Student: The target is an insecticidal crystal-related protein from Enterobacterales, or possibly one domain of it: MSEIEAISLKAPISVIAKVTNKSVYKLKLIQDSIRLDQGEWTTLPPQLINKSSDNTPGKGIWRSDSNSLLGGVAGRCTYVFVDSKGEIYSIYITWNNPLIGSSSYSISTDYEGDDLHLSYSAENGNNPIVEYTIVS

The starting design is a 71-residue minibinder: RRRRYPWYDADGRRHYVTVRDDDHPDAAIPAIVRAFYRRAVAEAKSPEEREARMEDIFENIDDFVARTRRQ

Backbone model:
Amino acid sequence: MSEIEAISLKAPISVIAKVTNKSVYKLKLIQDSIRLDQGEWTTLPPQLINKSSDNTPGKGIWRSDSNSLLGGVAGRCTYVFVDSKGEIYSIYITWNNPLIGSSSYSISTDYEGDDLHLSYSAENGNNPIVEYTIVS
Amino acid sequence: RRRRYPWYDADGRRHYVTVRDDDHPDAAIPAIVRAFYRRAVAEAKSPEEREARMEDIFENIDDFVARTRRQ
């Protein structure tokens, strides 16, 4: 807890991303999809976000911080899953918390069924937690 | 406005996937993985072999993606 206070003094802008996977699909990170257009990694996205099991969602968490007093944080990563028919699809996750201007976040998929729902919620300010949710 | 990305099968034979410019910037990666999946279906001699090949690709996805990268 005290280290969190020290970190906030060194990184005026940050994003903590939390993924809650309430779907039946196991999510595997494509390592080469990890991109940080602005800032630096504090915690990398996990290789695996498990499917939901026994009413317990799969969870993933990562964090990126600005690497300058005048810089924001922006990045993206891609997870893939296999549906019940053996077809592979992608979940694209983005975050952008700039020093100046509006923040933007997204979660999207190329899955075309109507039984997968994606959403996010984000705190305002310089150090938001962004919660991405996947439900099947 | 299409971009072609090569990928190489286990025999070293070159194949391509096509991705449109207005797709997600990382869309080539899952397109390549889908090409591996389609090949697994076409070459498998049983449903059990098909499932095993598809699981192998998914569990080792970064290895398969790495095969398609050019230096």
């Amino acid at each position: 807890m005290s280290e969190i206070e020290a970190i906030s003094l060194k990184a005026p802008i940050s994003v903590i991303a939390k993924v809650t996977n309430k779907s039946v699909y196991k999510l595997k990170l494509i390592q080469d999809s990890i991109r940080l257009d602005q800032g630096e990694w504090t915690t990398l996205p996990p290789q695996l976000i498990n499917k939901s099991s026994d009413n317990t969602p799969g969870k993933g968490i990562w964090r990126s911080d600005s690497n300058s007093l005048l810089g924001g944080v922006a990045g993206r990563c891609t997870y893939v899953f296999v549906d019940s028919k053996g077809e592979i699809y992608s979940i694209y996750i983005t975050w952008n918390n700039p020093l100046i201007g509006s923040s933007s976040y997204s979660i999207s998929t190329d899955y075309e069924g109507d039984d997968l729902h994606l959403s996010y919620s984000a705190e305002n300010g310089n150090n938001p937690i962004v919660e991405y949710t996947i439900v099947s | 406005r299409r971009r072609r990305y090569p990928w190489y099968d286990a025999d070293g034979r070159r194949h391509y996937v096509t991705v449109r410019d207005d797709d997600h910037p990382d869309a080539a990666i899952p397109a390549i993985v889908r090409a591996f999946y389609r090949r697994a279906v076409a070459e498998a001699k049983s449903p059990e072999e098909r499932e095993a090949r598809m699981e192998d690709i998914f569990e080792n996805i970064d290895d398969f993606v790495a095969r398609t990268r050019r230096q």

Where do they meet?

Tutor: Mostly on the target's strands, where V80, V82 and I88 form a hydrophobic patch with nearby I30. Charged target residues, including K26, K28, R76 and D110, border it. The binder covers this site with three helices and a loop. All the structures and binding effects we discuss are computed, not measured.

Student: Binder P30, in helix 1, rests against target S90. What does P30G do?

Tutor: The modelled interaction gets much stronger, and this candidate becomes the working design. G30 only grazes target S90 and Y92. Binder H24 gains target R76 and T94, and binder R34 gains target Y89, although some contacts with target I88 are lost. Removing the rigid proline ring may let the helix settle more comfortably against the strands.

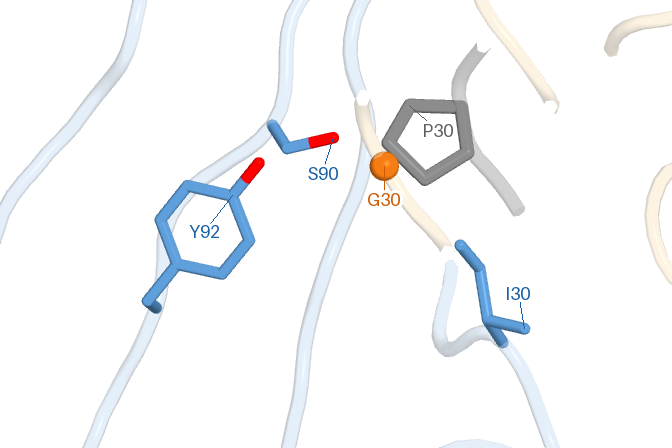
P30G is shown near target I30, S90 and Y92, with the old side chain gray, the new one orange and target residues blue. In every panel, a dashed line is a polar contact in that particular model; the text counts only contacts that most of the models share.

Student: Binder M54, in helix 2, touches target G86. How does M54K fare?

Tutor: It is predicted to strengthen binding and joins the working design. K54 still touches target G86, while binder V33 regains target I88 and binder H24 loses target R76. Lysine may suit a partly exposed position, but the contacts don't clearly explain the gain.

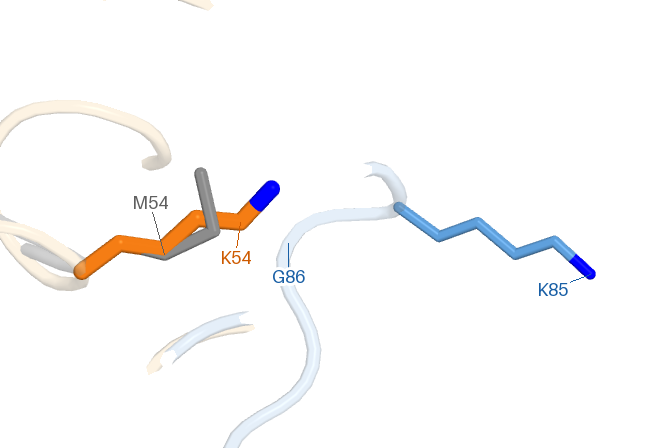
M54K is shown beside target K85 and G86.

Student: Binder R34, in helix 1, lies against target I88 and Y89 and pairs with E112. Binder R69, in helix 3, pairs with target D32. What about R34K with R69K?

Tutor: Predicted binding is essentially unchanged, so both arginines stay. K34 hydrogen-bonds to the target's I88 backbone and forms a salt bridge with D110, while K69 keeps the bridge to target D32. Preserving the positive charges may be enough.

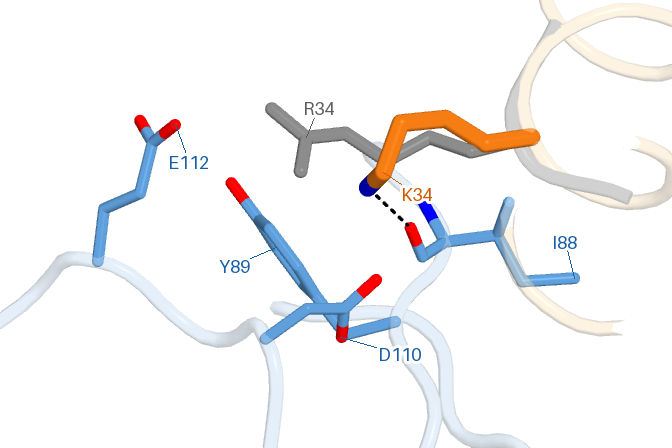
R34K is shown with target I88, Y89, D110 and E112.

Student: Binder Y37, in helix 1, lies along target G86, E87 and I88, hydrogen-bonding to the G86 backbone. What happens with Y37M?

Tutor: The calculation strongly disfavors it. M37 retains only target I88, and binder R69 loses its salt bridge to target D32. Methionine has neither a broad ring nor a hydroxyl, which probably accounts for the cost.

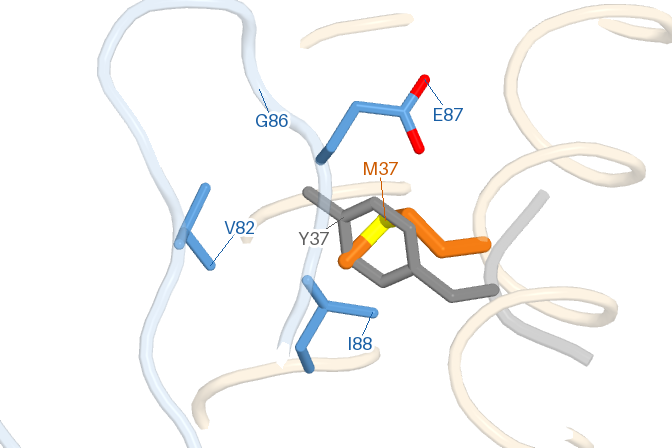
Y37M is shown with target V82, G86, E87 and I88.

Student: Binder V33, in helix 1, touches target I88, and binder I61, in helix 3, touches target V80. How do V33I and I61V do together?

Tutor: Predicted binding is weaker, so neither is kept. I33 reaches target I30 as well as I88, and V61 still meets target V80. Adding a carbon at one position and removing one at the other may upset the fit, but neither substitution can be singled out.

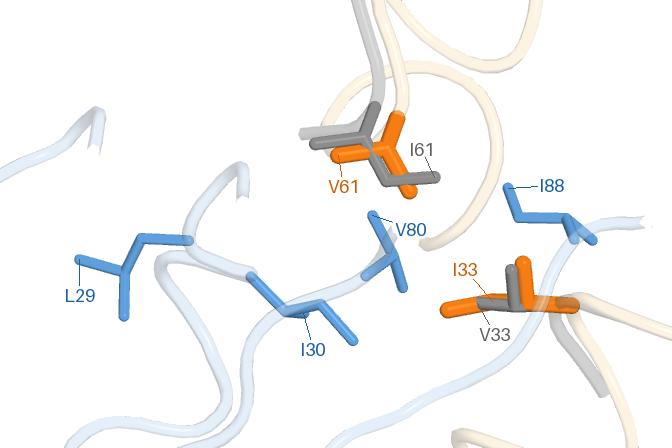
V33I and I61V are shown near target L29, I30, V80 and I88.

Student: What about Y37G, at the tyrosine lying along target G86 to I88?

Tutor: The modelled interaction gets much weaker. G37 scarcely reaches target I88. Binder R38 picks up target E87, Y89 and E112, but that apparently cannot replace the tyrosine's packing and hydrogen bond. Glycine may also loosen the helix here.

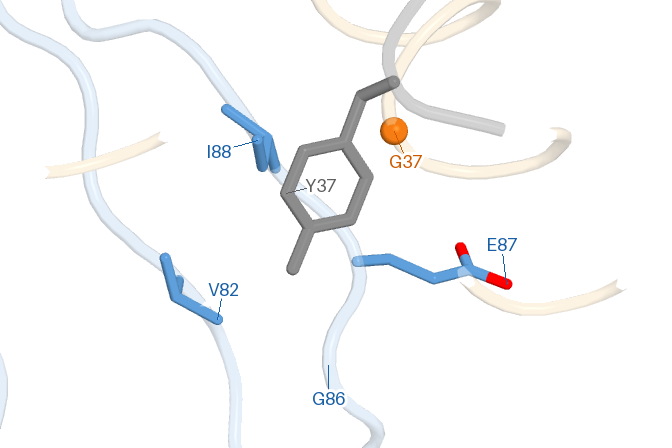
Y37G is shown near target V82, G86, E87 and I88.

Student: And Y37L, which offers leucine to that same stretch?

Tutor: It is predicted to weaken binding greatly, so tyrosine stays. L37 touches only target I88, and binder H24 and I29 lose target T94 and S33, respectively. As with methionine, hydrophobicity alone seems insufficient without tyrosine's reach and hydroxyl.

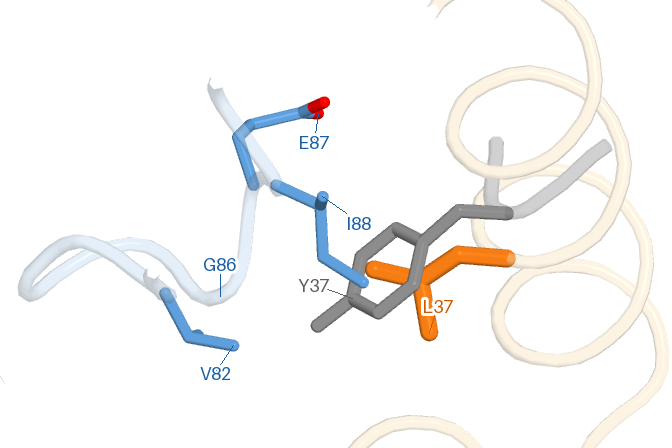
Y37L is shown beside target V82, G86, E87 and I88.

Student: Binder E59, in helix 2, forms salt bridges with target K26 and K28, and its backbone hydrogen-bonds to K28. What does E59M do?

Tutor: The calculation shows no real preference, and E59 stays. M59 keeps the backbone bond but loses the bridges, and binder I61 loses target V80. Exposed salt bridges often contribute little because water competes for the charges, which may apply here.

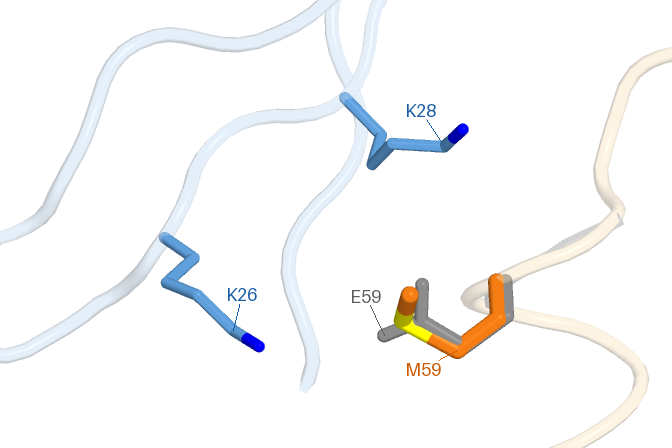
E59M is shown with target K26 and K28.

Student: Binder A10, in a loop, has no lasting target contact, while binder I29, in helix 1, meets target I30 and S33. What about A10L with I29L?

Tutor: Predicted binding is stronger, and both enter the working design. Binder L29 keeps the same partners, L10 still has none, and binder R34 gains a hydrogen bond to the target's D110 backbone. Leucine may fit or support the helix better than isoleucine, but the credit belongs to the pair.

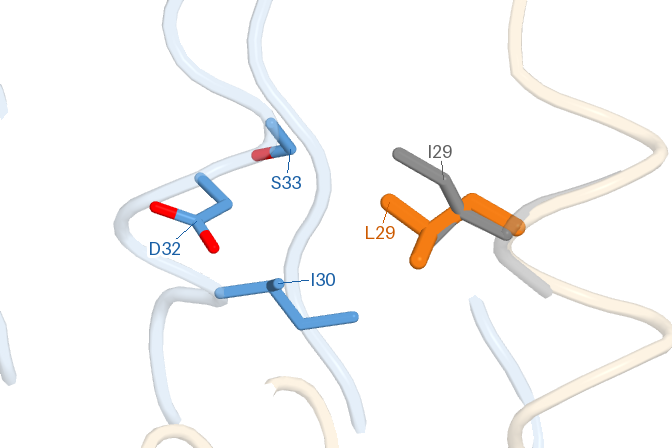
I29L is shown near target I30, D32 and S33.

Student: Binder L29 now sits against target I30 and S33, and binder G30 skims target S90, Y92 and D110. How does L29E with G30W fare?

Tutor: This candidate is heavily disfavored by the calculation. W30 spreads across target I30, V80 and I88 to S90, hydrogen-bonding to S90 and D110. However, E29 has no stable partner, and the binder's loop loses packing against target R76, Y92 and T94. Tryptophan may wedge the loop away, or glutamate may suit its hydrophobic neighbor poorly. New contacts at one position can come at a cost elsewhere.

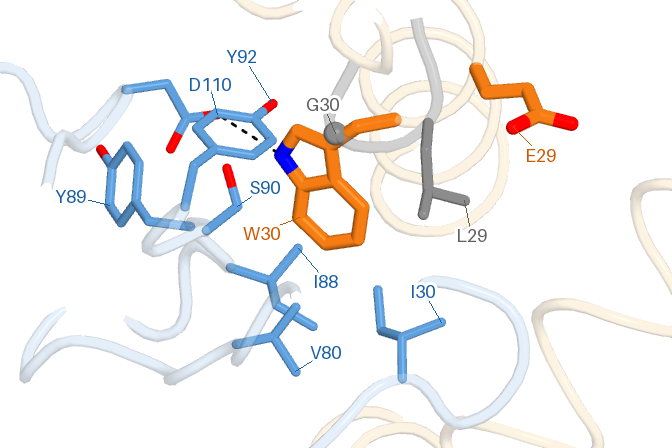
L29E and G30W are shown with target I30, V80, I88, S90 and D110.

Student: Binder F58, in helix 2, nestles against target K26, K28, V80, F81 and V82. What follows from F58L?

Tutor: The modelled interaction holds about steady, and F58 remains. L58 keeps all those partners except target K26, suggesting that a sizeable hydrophobic side chain can serve without being aromatic.

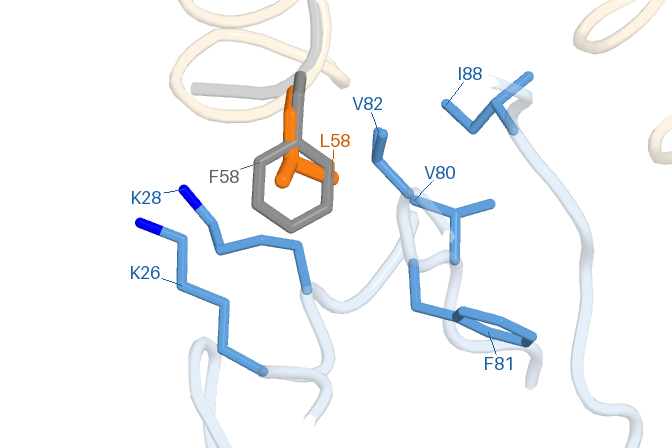
F58L is shown among target K26, K28, V80, F81 and V82.

Student: Binder D26, in the loop, forms a salt bridge with target R76, hydrogen-bonds to T78 and touches Y92. Binder I61 meets target V80. What about D26Y with I61F?

Tutor: Predicted binding is far weaker. Y26 touches target R76 and Y92 and bonds to the S33 backbone, but loses the salt bridge and the T78 bond. F61 adds target I30 and I88. Lost polar contacts, crowding by the rings, or both could be responsible.

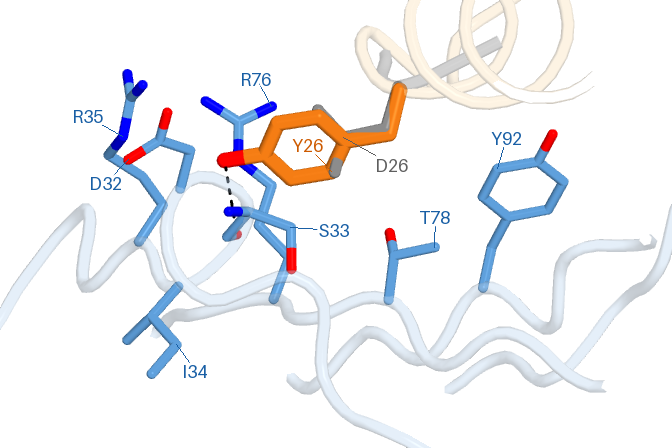
D26Y is shown near target S33, R76, T78 and Y92.

Student: Binder Y37 covers target V82 and G86 to I88, while binder F58 spans target K26, K28 and V80 to F81 and V82. What do Y37M and F58Q do together?

Tutor: They are predicted to weaken binding sharply. M37 keeps only target I88, and Q58 only target K26 and V82. Polar glutamine probably suits the patch poorly, but Y37M is already very costly alone, so the share due to F58Q is unclear.

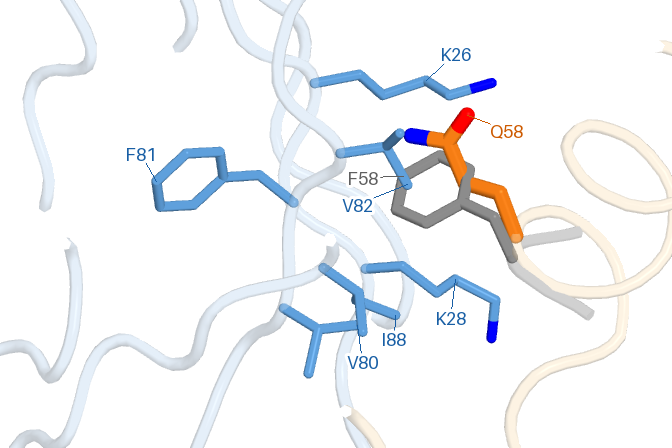
F58Q is shown with target K26, K28, V80, F81 and V82.

Student: How about D26N, at the aspartate that contacts target R76, T78 and Y92?

Tutor: Predicted binding hardly moves, so D26 stays. N26 hydrogen-bonds to target R76, T78 and the S33 backbone, and still touches Y92. A small polar side chain seems able to stand in for the charge.

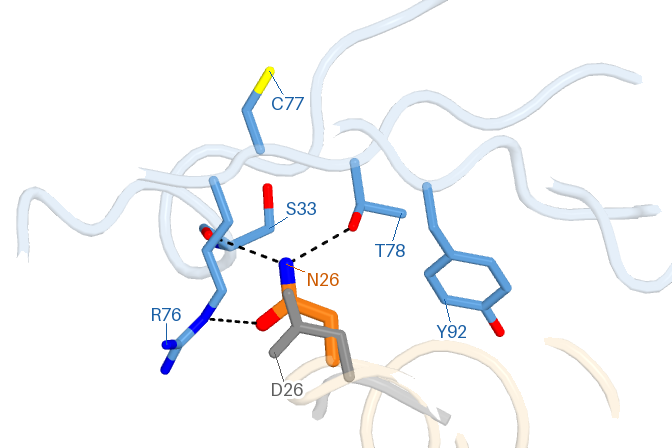
D26N is shown beside target S33, R76, T78 and Y92.

Student: Binder H24, in the loop, leans on target Y92 and T94, and binder F58 sits by target K26, K28 and V80 through V82. What about H24M with F58Y?

Tutor: The modelled interaction gets weaker. M24 keeps target Y92 but loses T94, while Y58 retains the ring's partners and adds a hydrogen bond to the target's K26 backbone. Lost loop packing or the cost of burying a hydroxyl might outweigh that bond.

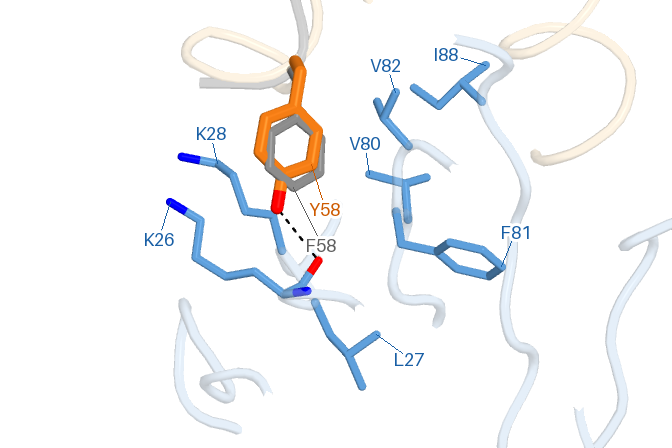
F58Y is shown near target K26, K28, V80, F81 and V82.

Student: Binder R34 lies against target I88 and Y89 and now engages both the charge and backbone of D110. Binder I61 touches target V80. What happens with R34V and I61Y?

Tutor: The calculation strongly disfavors the pair. It yields no reliable bound arrangement, so new contacts can't be described. Valine cannot form a salt bridge and tyrosine may crowd the patch, but either explanation is conjecture.

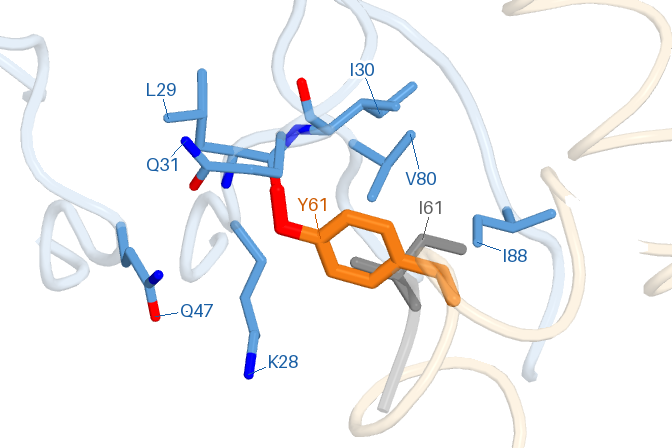
I61Y is shown with target K28, I30, Q31, V80 and I88.

Student: Binder E51, in helix 2, makes no persistent contact with the target. What does E51Q do?

Tutor: It leaves predicted binding about where it was and isn't kept. Q51 also lacks a steady partner, which probably explains the indifference, although binder R34 loses its packing against target I88.

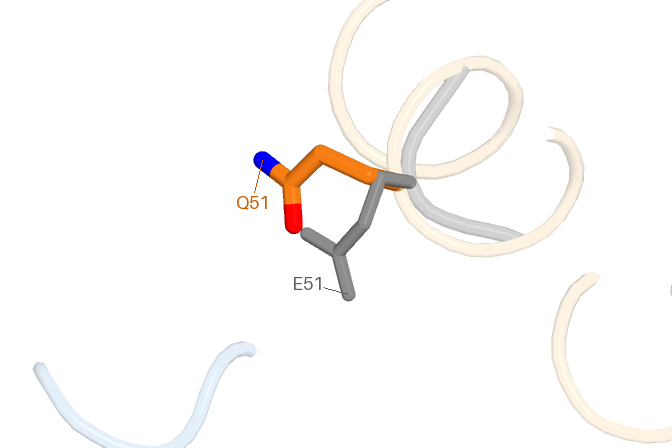
E51Q is shown with no target residue close enough to be drawn.

Student: And D26P, replacing the aspartate that bonds to target R76 and T78 and touches Y92?

Tutor: That substitution is predicted to weaken binding. P26 merely brushes target R76, and binder H24 loses target T94. Proline's side chain cannot make the polar bonds, and its ring may also reshape the loop.

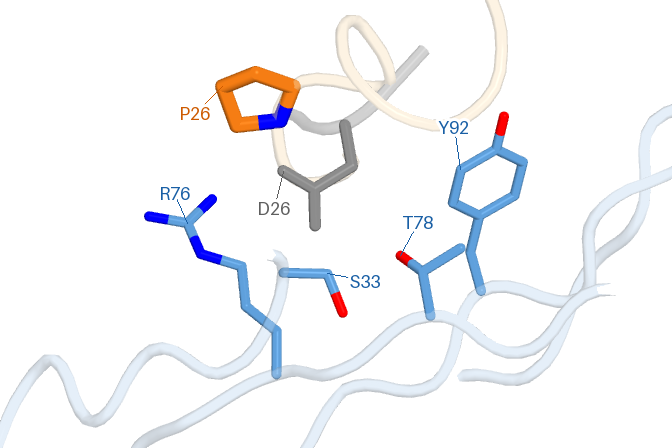
D26P is shown near target S33, R76, T78 and Y92.

Student: With binder D26 still against target R76, T78 and Y92, and binder V33 against target I88, how does D26H with V33L fare?

Tutor: Predicted binding is weaker, so neither is adopted. H26 touches target S33, R76 and Y92 without the aspartate's polar bonds, and L33 makes only glancing contact with target I30, V80 and I88. Either larger side chain might disturb how the loop and helix sit.

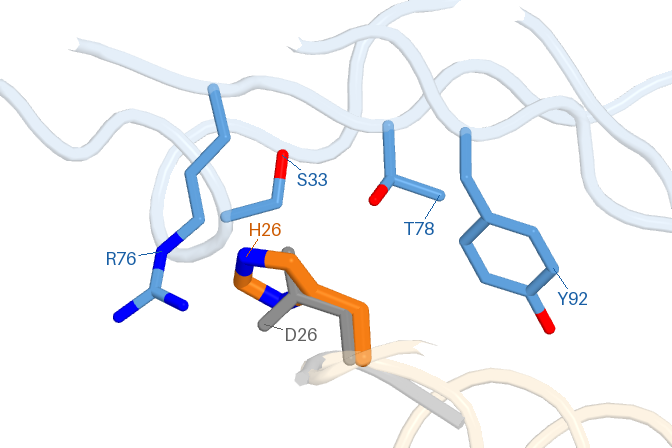
D26H is shown with target S33, R76, T78 and Y92.

Student: Which design comes out best overall?

Tutor: The one carrying A10L, I29L, P30G and M54K. Its predicted binding is much stronger than the starting design's, and its interface is modelled with confidence: RRRRYPWYDLDGRRHYVTVRDDDHPDAALGAIVRAFYRRAVAEAKSPEEREARKEDIFENIDDFVARTRRQ

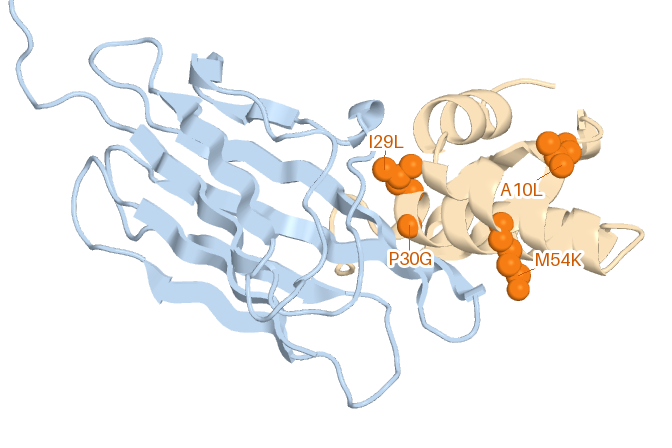
The whole final complex is shown with the target pale blue, the binder pale orange and side chains that differ from the start as orange spheres.

Student: So what does this target want from a binder?

Tutor: In helix 1, the predictions favor glycine over proline at binder position 30, and tyrosine at 37 to cover target V82 and G86 to I88 and bond to the G86 backbone. Binder position 34 accepts a long positive side chain near target D110. In the loop, binder position 26 suits a small hydrogen-bonding residue, aspartate or asparagine, facing target R76 and T78.

Over the hydrophobic patch, the calculation supports phenylalanine or leucine at binder position 58, with V33 and I61 alongside. It also favors lysine at 54 and the leucines at 10 and 29 as a pair, while the charges of binder E51 and E59 appear dispensable.

The predictions argue against methionine, leucine or glycine at binder position 37, and proline at 26. Bulky rings at 26, 30 or 61, glutamate at 29 and valine at 34 also look risky, though that evidence comes only from paired substitutions.